Side-chain replacements in a nanobody directed against NrdH-redoxin

The target was NrdH-redoxin from Actinomycetota: MTNPSDQQIEFYWRPGCPFCMTLERSLNKLNVPYAKRNIWENPADAAFVRSVANGNEVVPTVRIGGTSLVNPSAQQVVTTTNAELPGLLESPTQKSAGFRRRLRR

The starting design was a nanobody of 124 residues: QVQLQESGGGLVQAGGSLKLSCTASGLTSSIGSMGWFRQIARKKREFVASIRRDSGRTNYLDSVKGRFIISRDDAKNTLYLQMNSLKPEDTAVYYCAARPRIITRSDVDRLFYWGQGTQVTVSS

Predicted complex (target, then binder):
Amino acid sequence: MTNPSDQQIEFYWRPGCPFCMTLERSLNKLNVPYAKRNIWENPADAAFVRSVANGNEVVPTVRIGGTSLVNPSAQQVVTTTNAELPGLLESPTQKSAGFRRRLRR
Amino acid sequence: QVQLQESGGGLVQAGGSLKLSCTASGLTSSIGSMGWFRQIARKKREFVASIRRDSGRTNYLDSVKGRFIISRDDAKNTLYLQMNSLKPEDTAVYYCAARPRIITRSDVDRLFYWGQGTQVTVSS
Repeated sequence: MTNPSDQQIEFYWRPGCPFCMTLERSLNKLNVPYAKRNIWENPADAAFVRSVANGNEVVPTVRIGGTSLVNPSAQQVVTTTNAELPGLLESPTQKSAGFRRRLRR
Repeated sequence: QVQLQESGGGLVQAGGSLKLSCTASGLTSSIGSMGWFRQIARKKREFVASIRRDSGRTNYLDSVKGRFIISRDDAKNTLYLQMNSLKPEDTAVYYCAARPRIITRSDVDRLFYWGQGTQVTVSS
């Protein structure tokens, strides 16, 4: 079944989560685009997190293509994105003009 | 753990074809995707192609798209790379790689399992 994570980075979080805030801040500094999924607002998103975190609602959890990252570092997100969605972090359509840097190869 | 063994490298003339194989063993159920990387001498490894286990979706380096075809045989736990219309700039050591379906913070050194590499040399 096709999943949005095939085309974008999915960031699973909840309000008040300090690790979520830290990871989000780091990803923003690196100009890594992502779609946020609030697990307290969507039961299906909570169920997904439980399915990859041994039944627990561990956040932050990041889904990229066919890979799920449980409480990852920003570097793990970048490395995985370059492997699962090649070119995503170098695409001008994610951030038009002015503040996106192309990753070196 | 997962072990990867490549084969099929060699010397070929420009315009020719070569098929690489990579057999996976060990905890193969933990694999989420497999792929090929290549390394030209004194340069960083570069992504060539990948295939996801769950969907079969493929991705390719732009310069090889249309010339290289990645595929897998699940019954044999074997990954293939059919390389057609080979050019001298395709000369490299080709590495099979596998990535786990789930990664945790403690998995820093295990983002990829790697084979030992197989040399592909394309003469002009």

The site comprised a target strand (Thr67 to Val70), its flanking loops and a helix face running from Gln76 to Glu84, together with Asp6, Val52 and Pro86. The binder's CDR3 loop paired with the strand through backbone hydrogen bonds and lay against the helix, while CDR2 reached target Asp6. Residues are numbered sequentially along each chain, not by an antibody scheme.

All structures, and all gains, losses and neutral effects, were computational estimates rather than measurements. Each variant was made from the best design so far, termed the parent sequence, which changed only where stated.

1. D107E/F112Y altered binder Asp107, which grazed target Gln76, and Phe112, which rested on target Ala83. According to the prediction, the variant bound about as well as the parent sequence, which was retained. Glu107 kept the marginal contact, Tyr112 only brushed target Thr79 and Ala83, and binder Ile103 gained packing against target Leu69. Conserving the charge and the aromatic ring probably limited the effect.

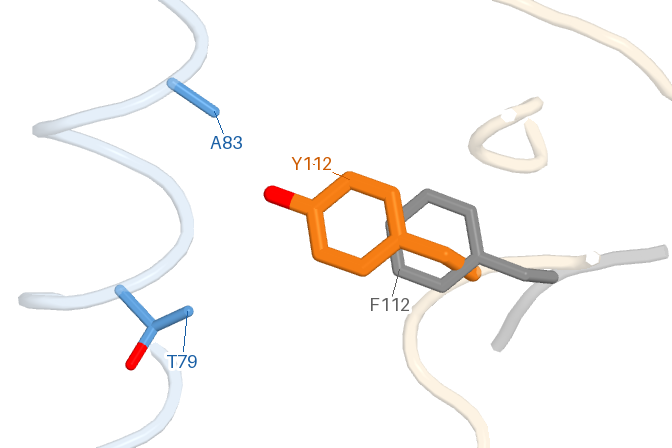
F112Y beside target Thr79 and Ala83, with the old side chain gray, the new one orange and target residues blue. The close-ups each come from a single predicted structure, whose polar contacts are dashed; the discussion ignores those that don't recur across predictions.

2. R57K/N59F/R101K changed binder Arg57, salt-bridged to target Asp6, and Asn59 and Arg101, hydrogen-bonded to the backbone of target Glu84 and Ser68 respectively. Once these replacements were introduced, the nanobody became a weaker predicted binder. It could not be placed reliably on the target. Phenylalanine lacks the hydrogen-bonding amide of asparagine, which offered one possible explanation.

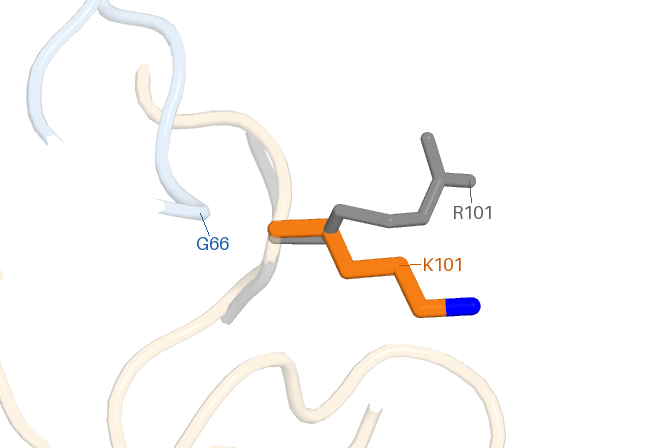
R101K near target Gly66.

3. S33A/R105M/D107E replaced binder Ser33, hydrogen-bonded to target Glu84; Arg105, which bonded to the backbone of target Asn71 and Pro72 and lay against Ser73; and Asp107, beside target Gln76. The variant was modelled as a far weaker binder than the parent sequence, and its orientation was uncertain. Since D107E had been tolerated in variant 1, removal of the polar groups at 33 and 105 was the likelier cause.

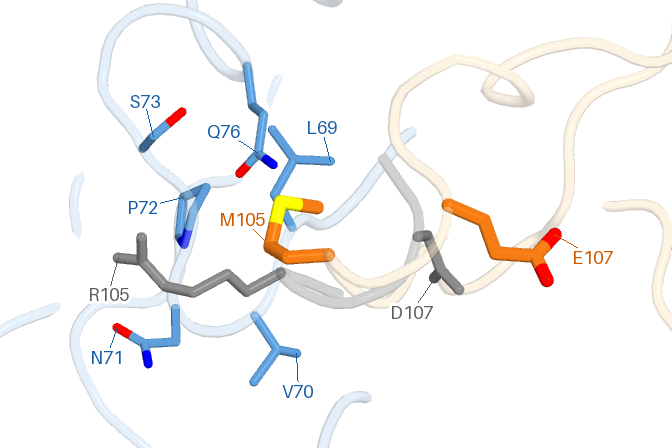
R105M and D107E with target Leu69 to Ser73 and Gln76.

4. D54Y/R99H affected binder Asp54, which skimmed target Gly66, and Arg99, which hydrogen-bonded to target Thr67, packed against Ala83 and formed a salt bridge with Glu84. Relative to the parent sequence, the variant was expected to bind far worse. No dependable structure emerged, although either new ring may have fitted poorly.

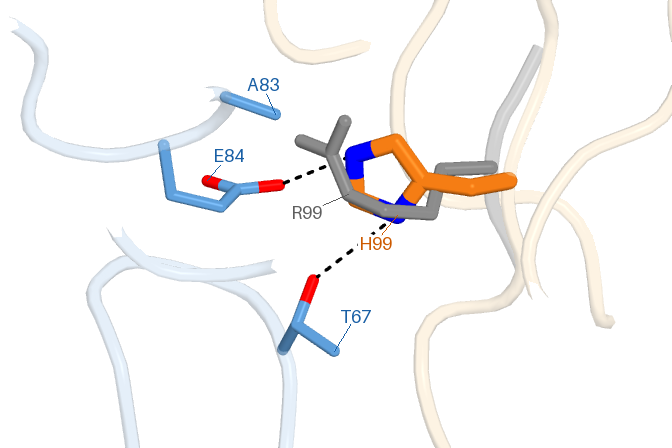
R99H with target Thr67, Ala83 and Glu84.

5. R99I/R101K exchanged the same binder Arg99, along with Arg101, whose backbone paired with target Ser68. The computed interaction gained greatly in strength, and the variant became the parent sequence. Ile99 only lightly touched target Thr67, Ala83 and Glu84, while Lys101 kept the backbone bond. These contacts did not explain the gain, since a salt bridge was lost. A compact nonpolar residue may have been cheaper to bury between strand and helix than arginine, but neither replacement was tested alone.

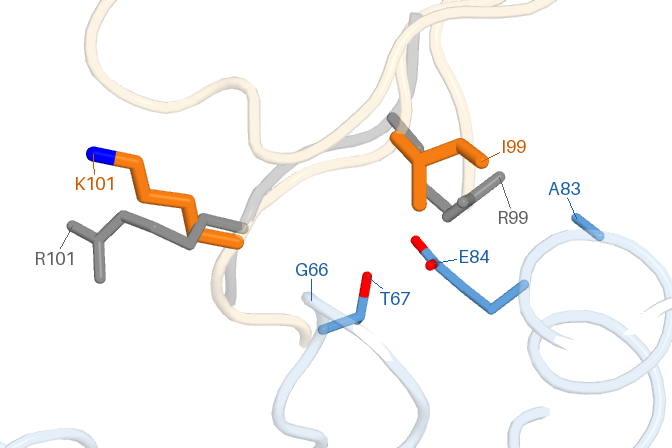
R99I and R101K with target Gly66, Thr67, Ala83 and Glu84.

6. I99K/I103L/R105A changed the lightly engaged binder Ile99; Ile103, which lay on target Thr67 and paired with Ser68 and Val70; and Arg105, which held the target loop from Asn71 to Ser73. The replacements severely compromised predicted affinity. No trustworthy arrangement was obtained, perhaps because the strand-pairing segment of CDR3 was disturbed at several points at once.

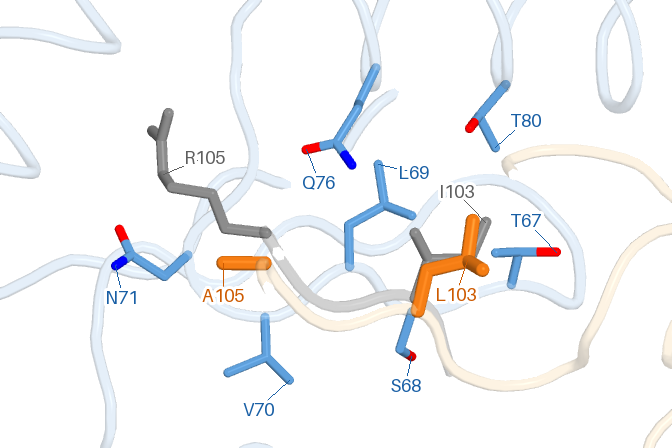
I103L and R105A with target Thr67 to Asn71, Gln76 and Thr80.

7. S55V/L111S replaced binder Ser55, which had no stable target contact, and Leu111, which leaned on target Gln76 and Thr79. According to the prediction, the variant bound worse than the parent sequence. Val55 remained unengaged, while binder Ser111 and Ser50 formed hydrogen bonds to target Gln76 and the Ala83 backbone respectively. These apparently did not repay the lost nonpolar packing on the helix.

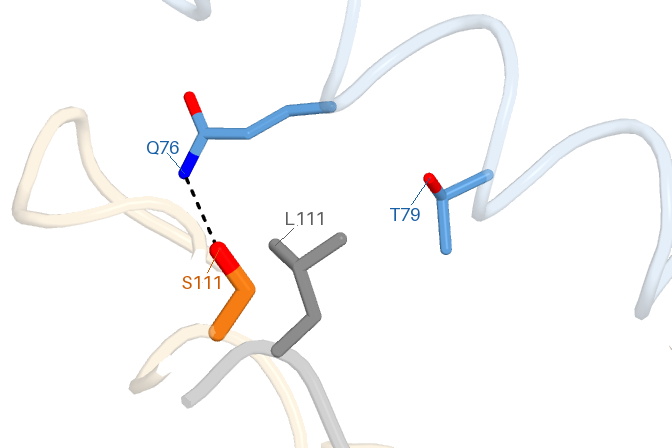
L111S with target Gln76 and Thr79.

8. S50A/F112K altered binder Ser50, at the edge of target Ala83, and Phe112, which covered target Thr79, Thr80 and Ala83. With both introduced, the nanobody became a much weaker binder in the model. Ala50 behaved as before, but Lys112 merely grazed target Thr79. Binder Leu111 also lost its helix packing, and Arg52 its contact with target Gly65. A flexible, charged chain probably could not substitute for the ring on this uncharged patch.

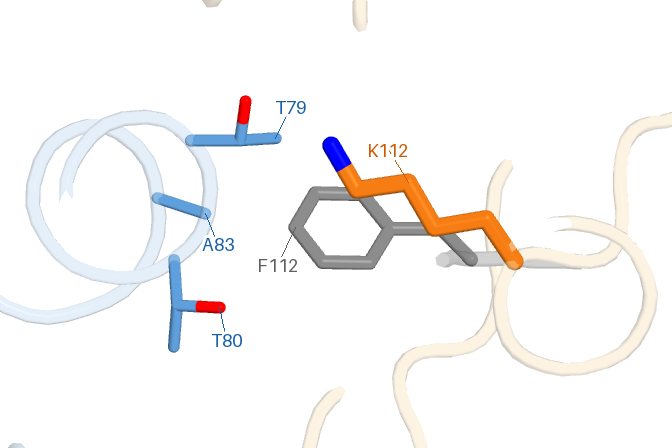
F112K with target Thr79, Thr80 and Ala83.

9. S55K/R57V/R105Q changed the unengaged binder Ser55; Arg57, by then only brushing target Asp6; and Arg105, on the target's Asn71 loop. The variant was a weaker predicted binder than the parent sequence. Lys55 formed a salt bridge with target Asp6, Val57 made no lasting contact, and Gln105 left the loop and just reached target Gln76. Losing the loop hydrogen bonds may have outweighed both the new bridge and added packing on the target strand.

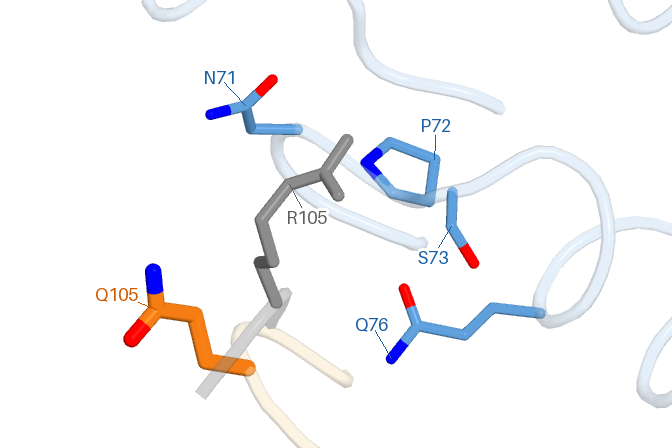
R105Q with target Asn71, Pro72, Ser73 and Gln76.

10. P100S/I102Y/L111Q replaced binder Pro100, whose backbone bonded to target Thr67; Ile102, against target Val52; and Leu111, against target Gln76 and Thr79. Relative to the parent sequence, predicted binding was far worse, and the binding geometry was unresolved. A looser loop, crowding at 102 and polarity at 111 were all plausible causes.

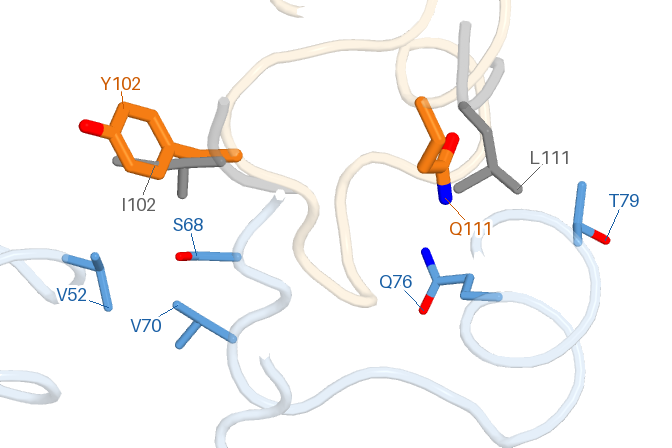
L111Q and I102Y with target Val52, Ser68, Val70, Gln76 and Thr79.

11. T28I/T104V/L111I altered binder Thr28, without a steady contact; Thr104, which skimmed target Val70 and Gln76; and Leu111, on the target helix. The modelled interaction gained strength, and the variant became the parent sequence. All three positions kept their previous contact patterns. Elsewhere, binder Phe37, Ile103 and Arg105 gained packing against target Ala83, Leu69 and Asn71 respectively, although Arg105 lost its loop hydrogen bonds and Arg52 its contact with target Gly65. A better overall fit may have been responsible.

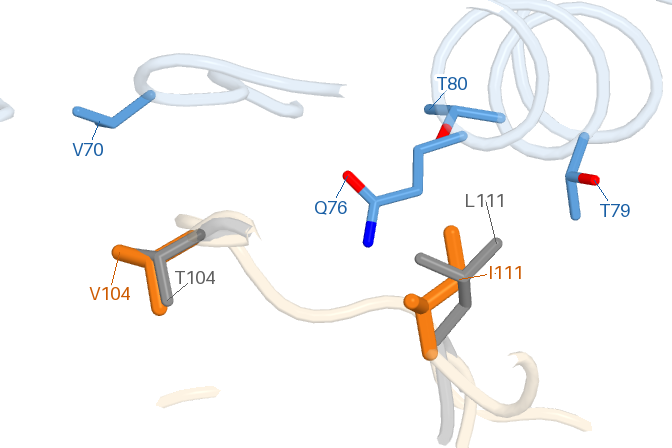
L111I and T104V with target Val70, Gln76, Thr79 and Thr80.

12. R52N/K101R changed binder Arg52, which formed a salt bridge with target Asp6 and lay over Gly66, and Lys101, paired with target Ser68. The replacements compromised computed affinity. Arg101 preserved the backbone bond, but Asn52 only grazed target Gly66, and binder Arg105 lost packing against target Asn71 and Pro72. The short, neutral asparagine could not supply the salt bridge, which probably contributed.

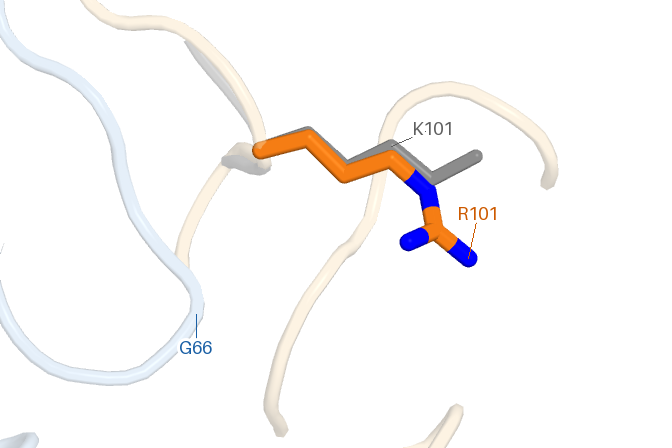
K101R near target Gly66.

13. S33T/R57K/T58I/V108S replaced binder Ser33, hydrogen-bonded to target Glu84; Arg57, which lay against target Asp6 and bonded to its backbone; the unengaged Thr58; and Val108, which brushed target Gln76. According to the prediction, the variant bound better, and it became the parent sequence. Thr33 kept the hydrogen bond and added packing against target Glu84, Lys57 kept only the hydrogen bond, and positions 58 and 108 gained no contacts. Binder Ile99 settled against target Thr67. The extra methyl group of Thr33 may have helped, though its effect was not isolated.

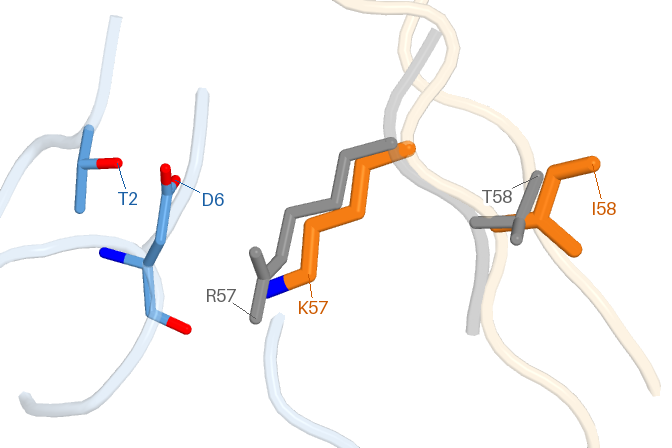
R57K and T58I with target Thr2 and Asp6.

14. S106I/S108E altered two binder serines, each in slight contact with target Gln76. Once they were replaced, the nanobody became a weaker predicted binder. Both new side chains remained equally peripheral, so the contacts did not account for the decline.

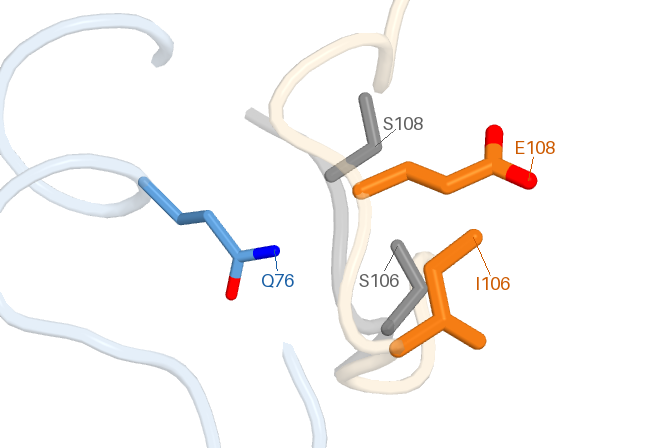
S106I and S108E beside target Gln76.

15. I102M/F112I changed binder Ile102, on target Val52, and Phe112, on target Thr79, Thr80 and Ala83. The variant was computed to be a far weaker binder than the parent sequence. Met102 still met target Val52, but Ile112 no longer packed against target Thr80. Elsewhere, contacts grew at target Gln76 and were lost at Thr67 and Pro86. The smaller side chain at 112 may have covered the helix inadequately, although the more flexible methionine could also have contributed.

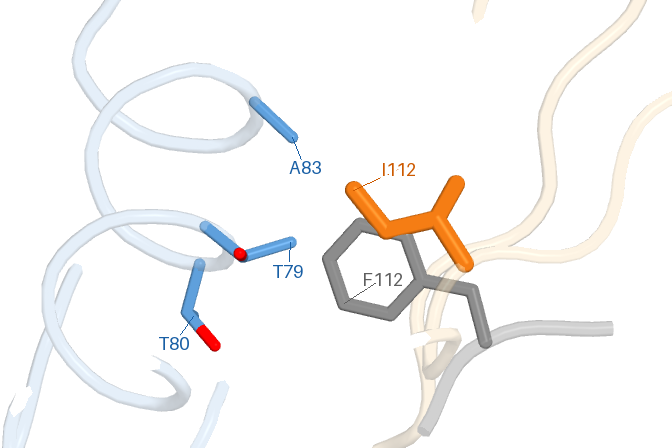
F112I with target Thr79, Thr80 and Ala83.

16. I99H/I103N/R105N replaced binder Ile99, against target Thr67 and Ala83; Ile103, against target Thr67 and Leu69; and Arg105, which paired with target Val70 and lay along the following loop. Relative to the parent sequence, the variant was expected to bind far worse. Its position could not be established. Polar replacements for both isoleucines and a shorter chain at 105 probably removed packing that supported the strand pairing.

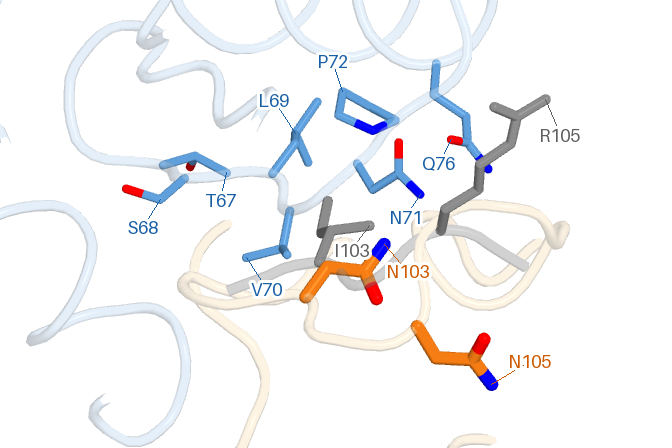
I103N and R105N with target Thr67 to Pro72 and Gln76.

17. R52N/I99F/V104T/I111L altered binder Arg52, bridged to target Asp6; Ile99, between target Thr67 and Ala83; Val104, grazing target Val70; and Ile111, on target Gln76 and Thr79. The predicted interaction lost much of its strength against the parent sequence. Asn52 lacked the salt bridge, Phe99 shifted to target Ala83 and Glu84, the Thr104 backbone bonded to target Gln76, and Leu111 kept the helix contacts. Binder Arg105 traded its pairing with target Val70 for loop hydrogen bonds. Bulk at 99 and the two reversions may have compounded the loss of charge at 52.

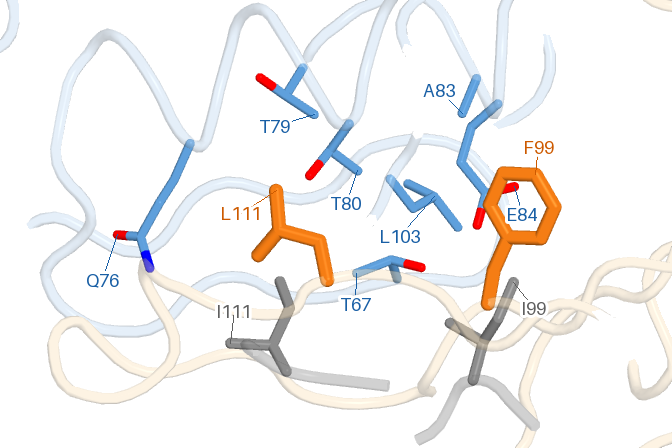
I99F and I111L with target Thr67, Gln76, Thr79, Thr80, Ala83 and Glu84.

The best design overall was variant 13, which carried T28I/S33T/R57K/T58I/R99I/R101K/T104V/V108S/L111I and was predicted to bind far better than the starting design, with a confidently modelled interface: QVQLQESGGGLVQAGGSLKLSCTASGLISSIGTMGWFRQIARKKREFVASIRRDSGKINYLDSVKGRFIISRDDAKNTLYLQMNSLKPEDTAVYYCAAIPKIIVRSDSDRIFYWGQGTQVTVSS

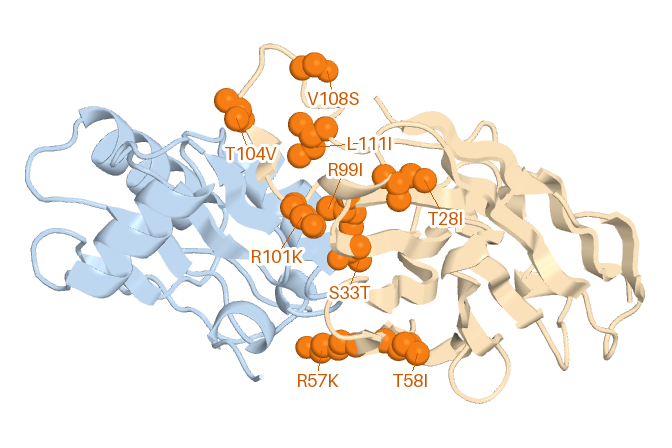
The final complex, with the target pale blue, the binder pale orange and side chains that differ from the start as orange spheres.

The predictions favored a binder whose CDR3 backbone, at 101, 103 and 105, paired with target Ser68 and Val70, supported by nonpolar packing. This meant isoleucine at binder positions 99, 102 and 103, a branched aliphatic residue at 111 against target Gln76 and Thr79, and an aromatic ring at 112 over target Thr79, Thr80 and Ala83. Around this core, they favored binder Arg105 along the target's Asn71 loop, binder Arg52 opposite target Asp6, and a small hydroxyl-bearing residue at 33 facing target Glu84.

They disfavored variants with polar or charged residues at 111, nonaromatic residues at 112, rings at 99, or shorter substitutes for Arg52 and Arg105. A new hydrogen bond or salt bridge did not by itself signal stronger predicted binding. Because every variant combined replacements, these preferences for individual positions remained inferences.